A tryptophan on a loop between helices marked the site on this target, a DNA-binding helix-turn-helix protein from Lactobacillales. Around it lay a histidine, leucines, lysines and acidic residues. The binder was an antibody Fv. All structures were computed, and every outcome was inferred from them without measurement.

Target sequence: MNLITGERIKELREIHGWTKQKLSDLLEMKSYTSITKWEQGNNLPRGGEIIKLCKLFDVSSDYLLGLKDTKK

Starting Fv: VH: QVQLVQSGAEVKKPGASVKVSCKGSGYIINSHDLHWVRQAPGQRLEWIGEILTSSPLAYYNQKFKGRVTLTVDISASTAYMELSSLRSEDTAVYYCARFVLLRIPLAPLDVWGQGTLVTVSS VL: DVVMTQSPLSLPVTPGEPASISCRSSQSLVEDDGLSSLNWYLQKPGQSPQLLIYGASYRASGVPDRFSGSGSGTDFTLKISRVEAEDVGVYYCMQVTRYKLTFGQGTKVEIK

Binder residues are labelled HC (heavy chain) or LC (light chain) and numbered sequentially along each; unlabelled residues belong to the target. Initially the HC loops covered Glu14, His16, Gly17 and Trp18 and reached Lys22, Leu26 and Leu56. The LC loops ran from Thr19 to Leu26 and out to Tyr32 and Thr36. Each variant was built on, and compared with, the best design so far, the incumbent.

## Variant 1: CDR-H2, CDR-L3

Arginine went in place of HC Leu57, which grazed Lys55, Leu56 and Asp58, and tryptophan in place of LC Tyr99, which lay against Asp25 and Leu26 while its backbone hydrogen-bonded to Lys22 and Asp25. Given these swaps, expected binding was greatly diminished. No reliable pose emerged. Crowding by the indole or repulsion from Lys55 could have been responsible.

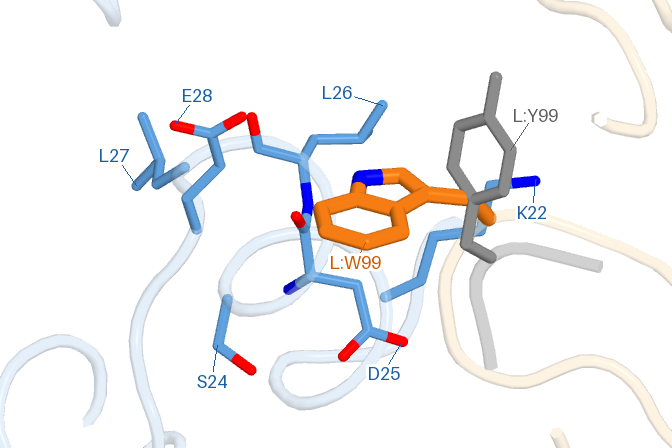
Tryptophan (orange) in place of LC Tyr99 (gray), overlaid on the earlier pose near target Lys22, Asp25 and Leu26 (blue). Throughout, dashed lines are the polar contacts of just the one model drawn; the discussion ignores those that don't recur across predictions.

## Variant 2: CDR-L1

Tyrosine stood in place of LC Ser37, which scarcely reached Thr19. The prediction was that binding went up, and this variant became the incumbent. The ring rested on Thr19, probably filling space that serine had left open, although LC Thr97 lost its packing against Gln21.

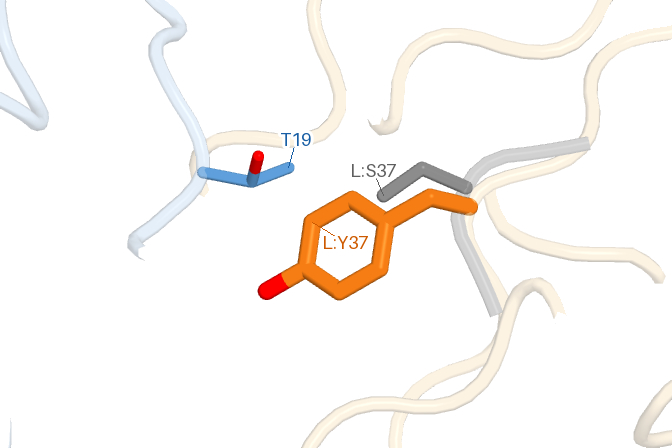
Tyrosine in place of LC Ser37, beside target Thr19.

## Variant 3: CDR-H3, CDR-L3

Serine went in place of HC Phe99, which lay on His16, and glycine in place of LC Arg98, which touched Gln21 and formed a salt bridge with Asp25. This variant was a far worse predicted binder than the incumbent. Serine made no lasting contact and glycine only skimmed the target. Either loss, or a looser backbone, might explain the fall.

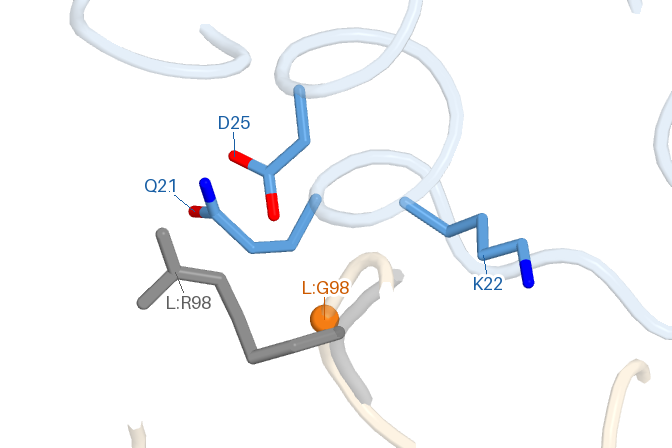
Glycine in place of LC Arg98, with target Gln21, Lys22 and Asp25.

## Variant 4: CDR-H3, CDR-L3

Valine stood in place of HC Pro105, which touched Glu14, and leucine in place of LC Thr97, whose backbone hydrogen-bonded to Thr19 and Lys22. The variant was predicted to bind about equally and was set aside. Leucine kept those bonds and covered Thr19 and Gln21, but valine left Glu14 and LC Glu31 left Thr19. Gains and losses may have cancelled.

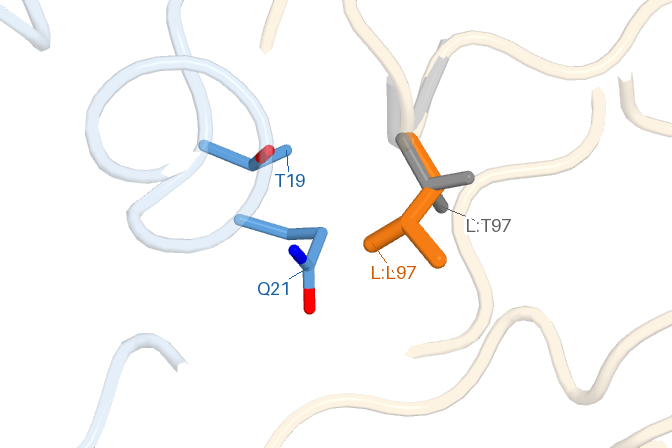
Leucine in place of LC Thr97, with target Thr19 and Gln21.

## Variant 5: CDR-H2

Leucine went in place of HC Glu50, which hydrogen-bonded to Trp18 and formed a salt bridge with Lys22. The variant lost much of its predicted affinity. Leucine merely brushed Lys22, and neighbouring HC residues lost packing on His16 and Trp18, though HC Asp33 gained a bond to Trp18. The likeliest cost was leaving the lysine in the interface without its countercharge.

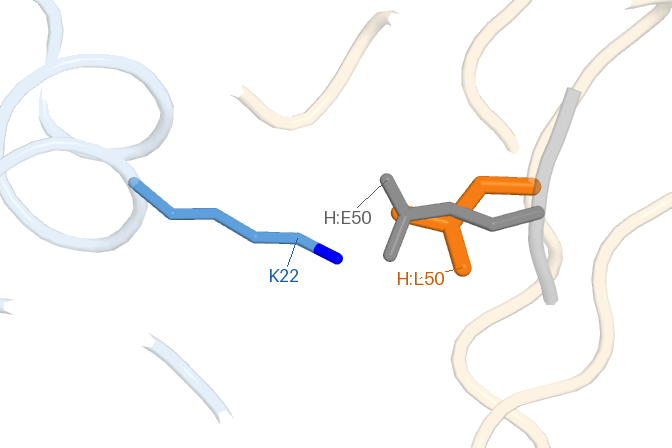
Leucine in place of HC Glu50 near target Lys22, with the old binder overlaid on the new pose.

## Variant 6: CDR-H3, CDR-L3

Valine stood in place of HC Leu101, which grazed Glu14, and leucine in place of LC Tyr99, which touched Leu26 and bonded through its backbone to Lys22 and Asp25. Given both swaps, expected binding improved, and both were carried forward. Valine met His16, leucine lay against Asp25 and kept that backbone bond, and HC Phe99 reached Trp18. Hydrogen bonds from HC Asp33 to His16 and HC Glu50 to Trp18 disappeared. Smaller side chains may have eased the fit, but neither swap was tested alone.

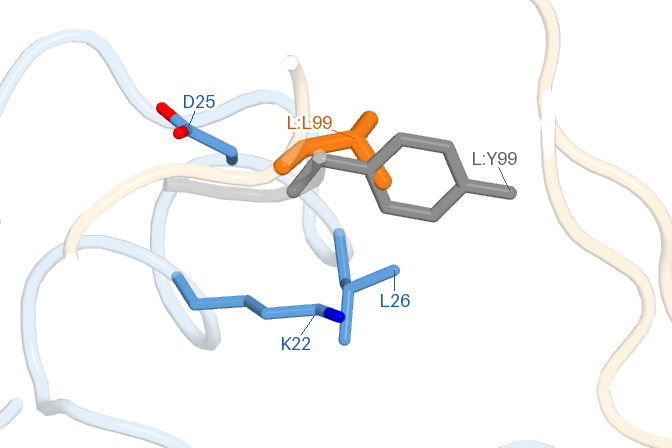
Leucine in place of LC Tyr99, with target Lys22, Asp25 and Leu26.

## Variant 7: CDR-H2, CDR-L3

Tyrosine went in place of both HC Leu57, which rested on Leu56, and LC Arg98, the partner of Gln21 and Asp25. Predicted binding was flat, and the incumbent stayed. HC Tyr57 met Lys55, while LC Tyr98 kept Gln21 without the salt bridge. That bridge was apparently dispensable, or offset by gains such as LC Glu31 settling against Lys20 and Tyr32.

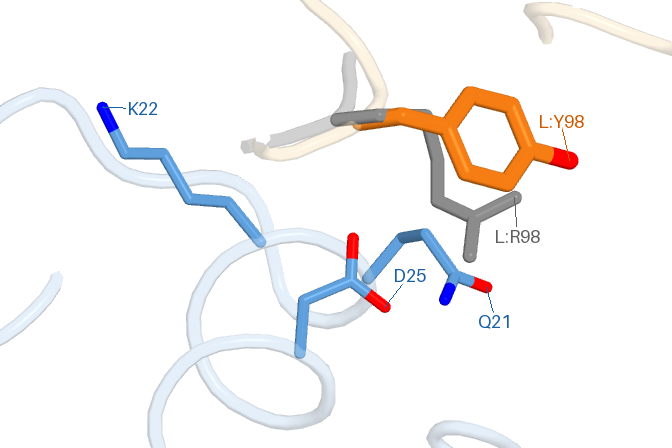
Tyrosine in place of LC Arg98, with target Gln21, Lys22 and Asp25.

## Variant 8: CDR-H1, CDR-H3

Tyrosine stood in place of HC His32, which had no stable contact, and glycine in place of HC Ile104, which touched Glu14. The variant was as good a predicted binder as the incumbent, which remained. Neither new residue engaged the target, and HC Pro105 also left Glu14, while HC Asp33 bonded to His16 and Trp18. Covering Glu14 seemed to matter little.

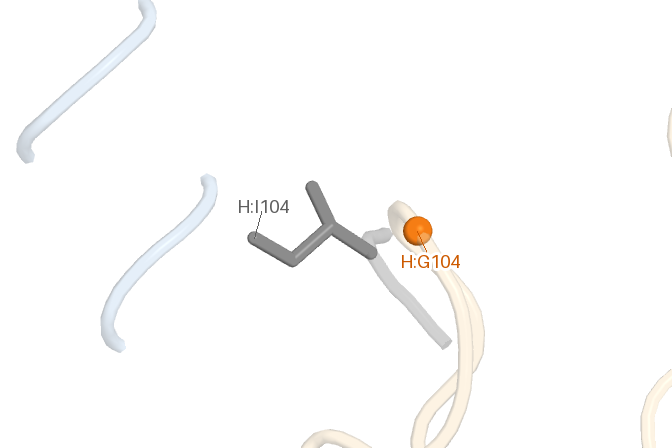
Glycine in place of HC Ile104, with the old binder overlaid on the new pose and no target residue near enough to draw.

## Variant 9: CDR-H2, CDR-L3

Threonine went in place of HC Leu52, which lay on Trp18, and alanine in place of LC Thr97, the backbone partner of Thr19 and Lys22. The variant bound about equally, by prediction, and was not kept. Threonine hardly reached Trp18, and alanine retained only the Thr19 bond. New hydrogen bonds, from HC Asp33 to Trp18 and HC Ser54 to the Leu56 backbone, may have compensated.

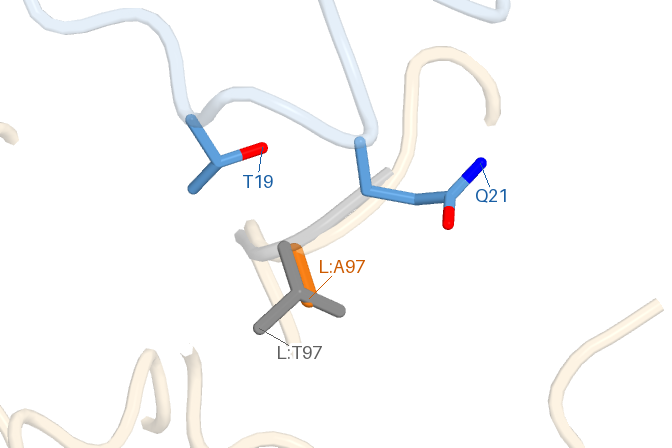
Alanine in place of LC Thr97, with target Thr19 and Gln21.

## Variant 10: CDR-H2, CDR-L3

Isoleucine stood in place of HC Ser55, which skimmed Lys55 and Leu56, and serine in place of LC Thr97, bonded to Thr19 and Lys22. The variant kept its predicted affinity without displacing the incumbent. Isoleucine settled against Lys55 and Leu56, and serine held only the Thr19 backbone bond. The added packing either counted for little or balanced that loss.

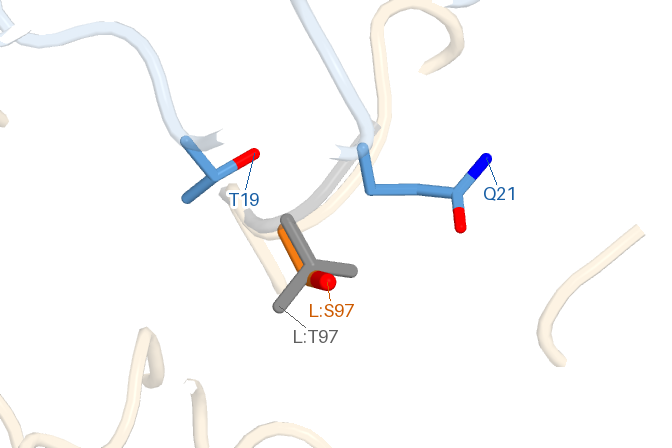
Serine in place of LC Thr97, with target Thr19 and Gln21.

## Variant 11: CDR-H1, CDR-H2

Isoleucine went in place of HC His35, which grazed Lys22, and tyrosine in place of HC Glu50, that lysine's salt-bridge partner. Given these swaps, expected binding was sharply diminished. The complex could not be modelled reliably. Losing the carboxylate was again a plausible cause, though ring bulk or the isoleucine could have contributed.

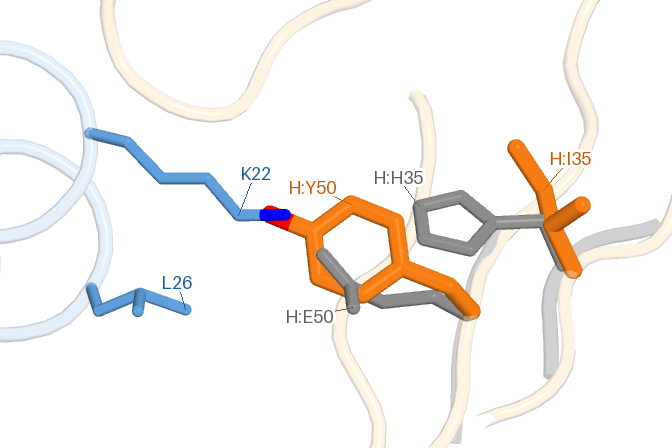
Tyrosine in place of HC Glu50 and isoleucine in place of HC His35, overlaid on the earlier pose near target Lys22 and Leu26.

## Variant 12: CDR-L1, CDR-L3

Glutamate stood in place of LC Asp32, which paired with Lys20, and histidine in place of LC Arg98, which met Gln21 and Asp25. The computed call was flat, and neither swap was retained. Glutamate preserved its salt bridge, touched Tyr32 and hydrogen-bonded to Thr36; histidine kept only Gln21. The Lys20 patch appeared to accept either acid.

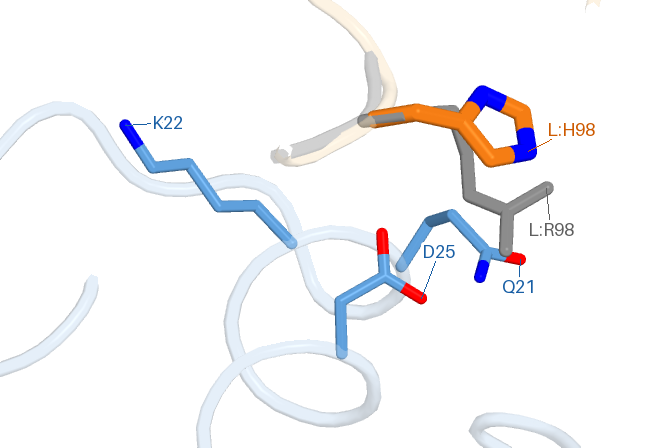
Histidine in place of LC Arg98, with target Gln21, Lys22 and Asp25.

## Variant 13: CDR-L1

Leucine went in place of LC Glu31, which lay against Thr19 and hydrogen-bonded to the Lys20 backbone. The variant was as good a modelled binder as the incumbent, which stayed. Leucine still covered Thr19 but lacked the hydrogen bond, and LC Thr97 lost its bond to Lys22 as LC Leu99 gained packing there. A charge seemed unnecessary at LC 31.

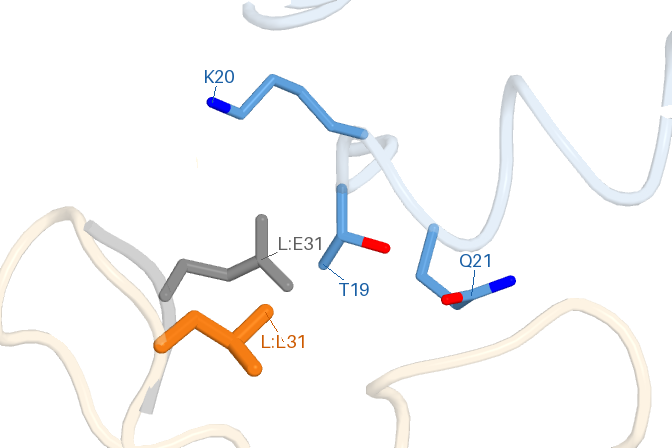
Leucine in place of LC Glu31, with target Thr19, Lys20 and Gln21.

## Variant 14: CDR-L3

Histidine stood in place of LC Arg98, the partner of Gln21 and Asp25, and glutamate in place of LC Leu99, which touched Asp25 and bonded to it through the backbone. The variant lost predicted affinity. Histidine kept Gln21 and hydrogen-bonded to Asp25, while glutamate touched Leu26 and made backbone bonds to Lys22 and Asp25. Since histidine had been tolerated in variant 12, suspicion fell on placing an acid near Asp25, perhaps aggravated by removing the neighbouring positive charge.

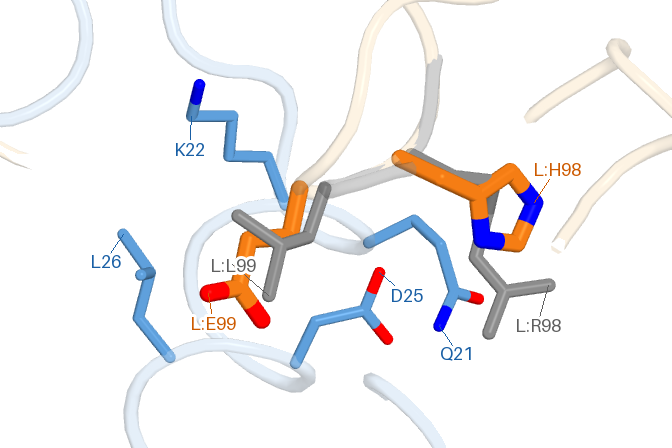
Glutamate in place of LC Leu99 and histidine in place of LC Arg98, with target Gln21, Lys22, Asp25 and Leu26.

## Variant 15: CDR-H3, CDR-L3

Glycine went in place of HC Pro108, which had no lasting contact, and leucine in place of LC Thr97, the backbone partner of Thr19 and Lys22. Given this pair, expected binding improved, making a new incumbent. Leucine kept the backbone bonds and covered Thr19 and Gln21; glycine stayed clear of the target. LC Glu31 gained Lys20 and Tyr32, and HC Asp33 bonded to Trp18, while HC Phe99 left Trp18 and HC Pro105 left Glu14. The same leucine had brought no net gain in variant 4, so its companion swap or the intervening changes probably mattered.

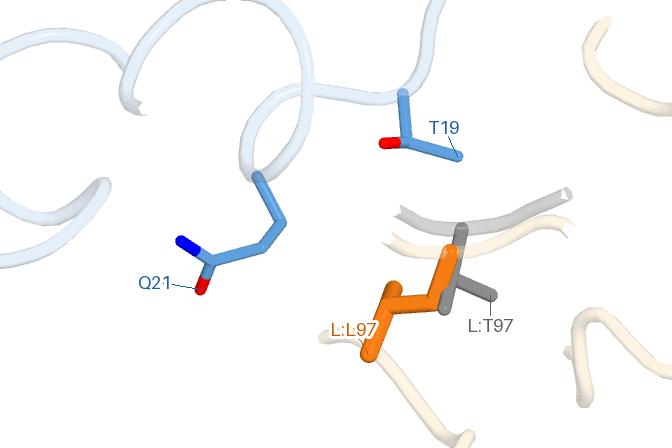
Leucine in place of LC Thr97, beside target Thr19 and Gln21.

## Variant 16: CDR-H3, CDR-L3

Isoleucine stood in place of HC Val101, which skimmed Glu14 through Gly17, and threonine in place of LC Arg98, which met Gln21 and Asp25. Predicted binding was flat, leaving the incumbent unchanged. Isoleucine lay against Ile15, His16 and Gly17, whereas threonine hardly reached the target. The extra packing may have offset a modest loss.

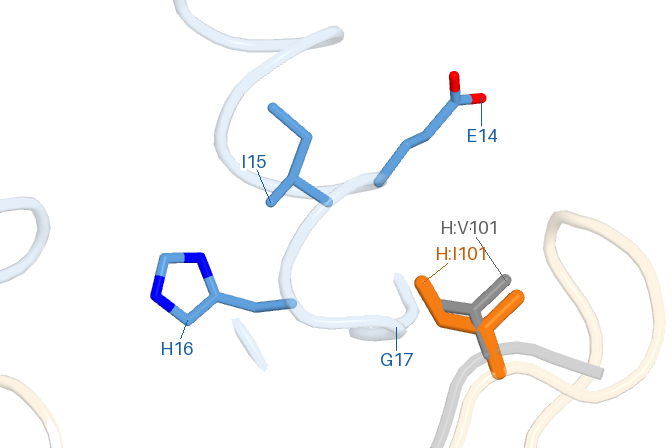
Isoleucine in place of HC Val101, with target Glu14 through Gly17.

## Variant 17: CDR-L1

Glycine went in place of LC Glu31, which touched Thr19, Lys20 and Tyr32 and bonded to the Lys20 and Gln21 backbones. Methionine went in place of LC Asp32, which paired with Lys20 and hydrogen-bonded to Tyr32 and Thr36. This variant was a worse predicted binder than the incumbent. Glycine only brushed Gln21, methionine kept just the packing on Tyr32, and LC Leu97 lost its Lys22 bond. Dismantling the polar network around Lys20 was the probable cost, though each swap's share was unresolved.

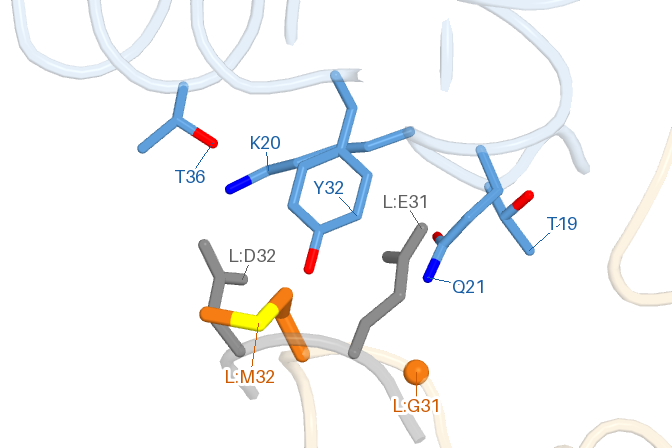
Glycine in place of LC Glu31 and methionine in place of LC Asp32, with target Lys20, Gln21, Tyr32 and Thr36.

## Variant 18: CDR-H3

Tyrosine stood in place of HC Val101, which lightly touched Glu14 through Gly17. The variant was expected to bind about equally and was not adopted. The ring rested on Ile15, suggesting room for bulk but little reward for it.

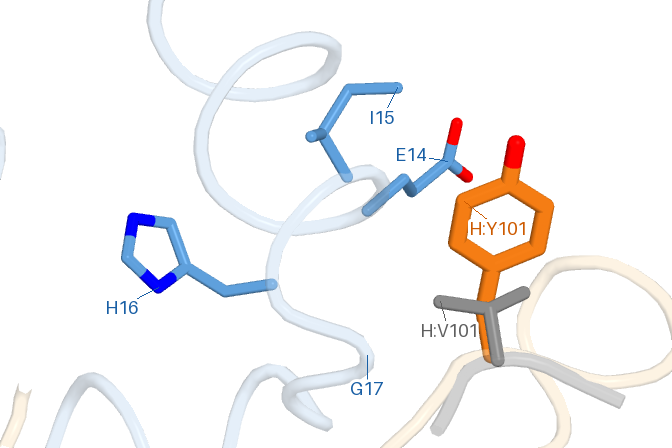
Tyrosine in place of HC Val101, with target Glu14 through Gly17.

## What the predictions favored

Variant 15 was the best overall, with a confidently modelled interface and far better predicted binding than the start. It carried the swaps to HC Val101, HC Gly108, LC Tyr37, LC Leu97 and LC Leu99.

Final Fv: VH: QVQLVQSGAEVKKPGASVKVSCKGSGYIINSHDLHWVRQAPGQRLEWIGEILTSSPLAYYNQKFKGRVTLTVDISASTAYMELSSLRSEDTAVYYCARFVVLRIPLAGLDVWGQGTLVTVSS VL: DVVMTQSPLSLPVTPGEPASISCRSSQSLVEDDGLSYLNWYLQKPGQSPQLLIYGASYRASGVPDRFSGSGSGTDFTLKISRVEAEDVGVYYCMQVLRLKLTFGQGTKVEIK

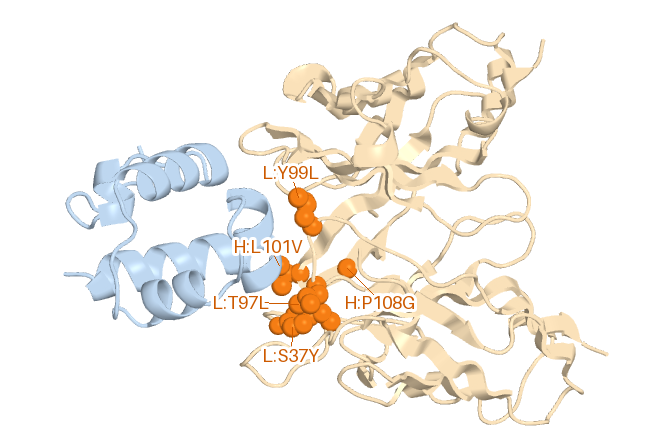
The final complex, with the target pale blue, the binder pale orange and side chains that differ from the start as orange spheres.

The predictions favored acids facing the target's lysines: most clearly glutamate at HC 50 for Lys22, and probably aspartate or glutamate at LC 32 for Lys20. They favored tyrosine over serine at LC 37, against Thr19, the only gain traced to a single swap. CDR-L3 held Thr19, Lys22 and Asp25 through its backbone, and leucines at LC 97 and LC 99 suited that surface, in company with HC Gly108 and HC Val101. HC Asp33, HC Leu52 and HC Phe99 covered the Gly17 and Trp18 loop, where the phenylalanine seemed worth keeping.

LC 31, LC 97, LC 98 and HC 101 accepted varied side chains, and extra packing near Ile15 or Lys55 brought no evident predicted gain. The predictions argued against removing the HC 50 carboxylate, stripping both CDR-L1 acids, or truncating HC Phe99 and LC Arg98 together. Less certainly, because each came with another swap, they disfavored tryptophan or glutamate at LC 99 and arginine at HC 57.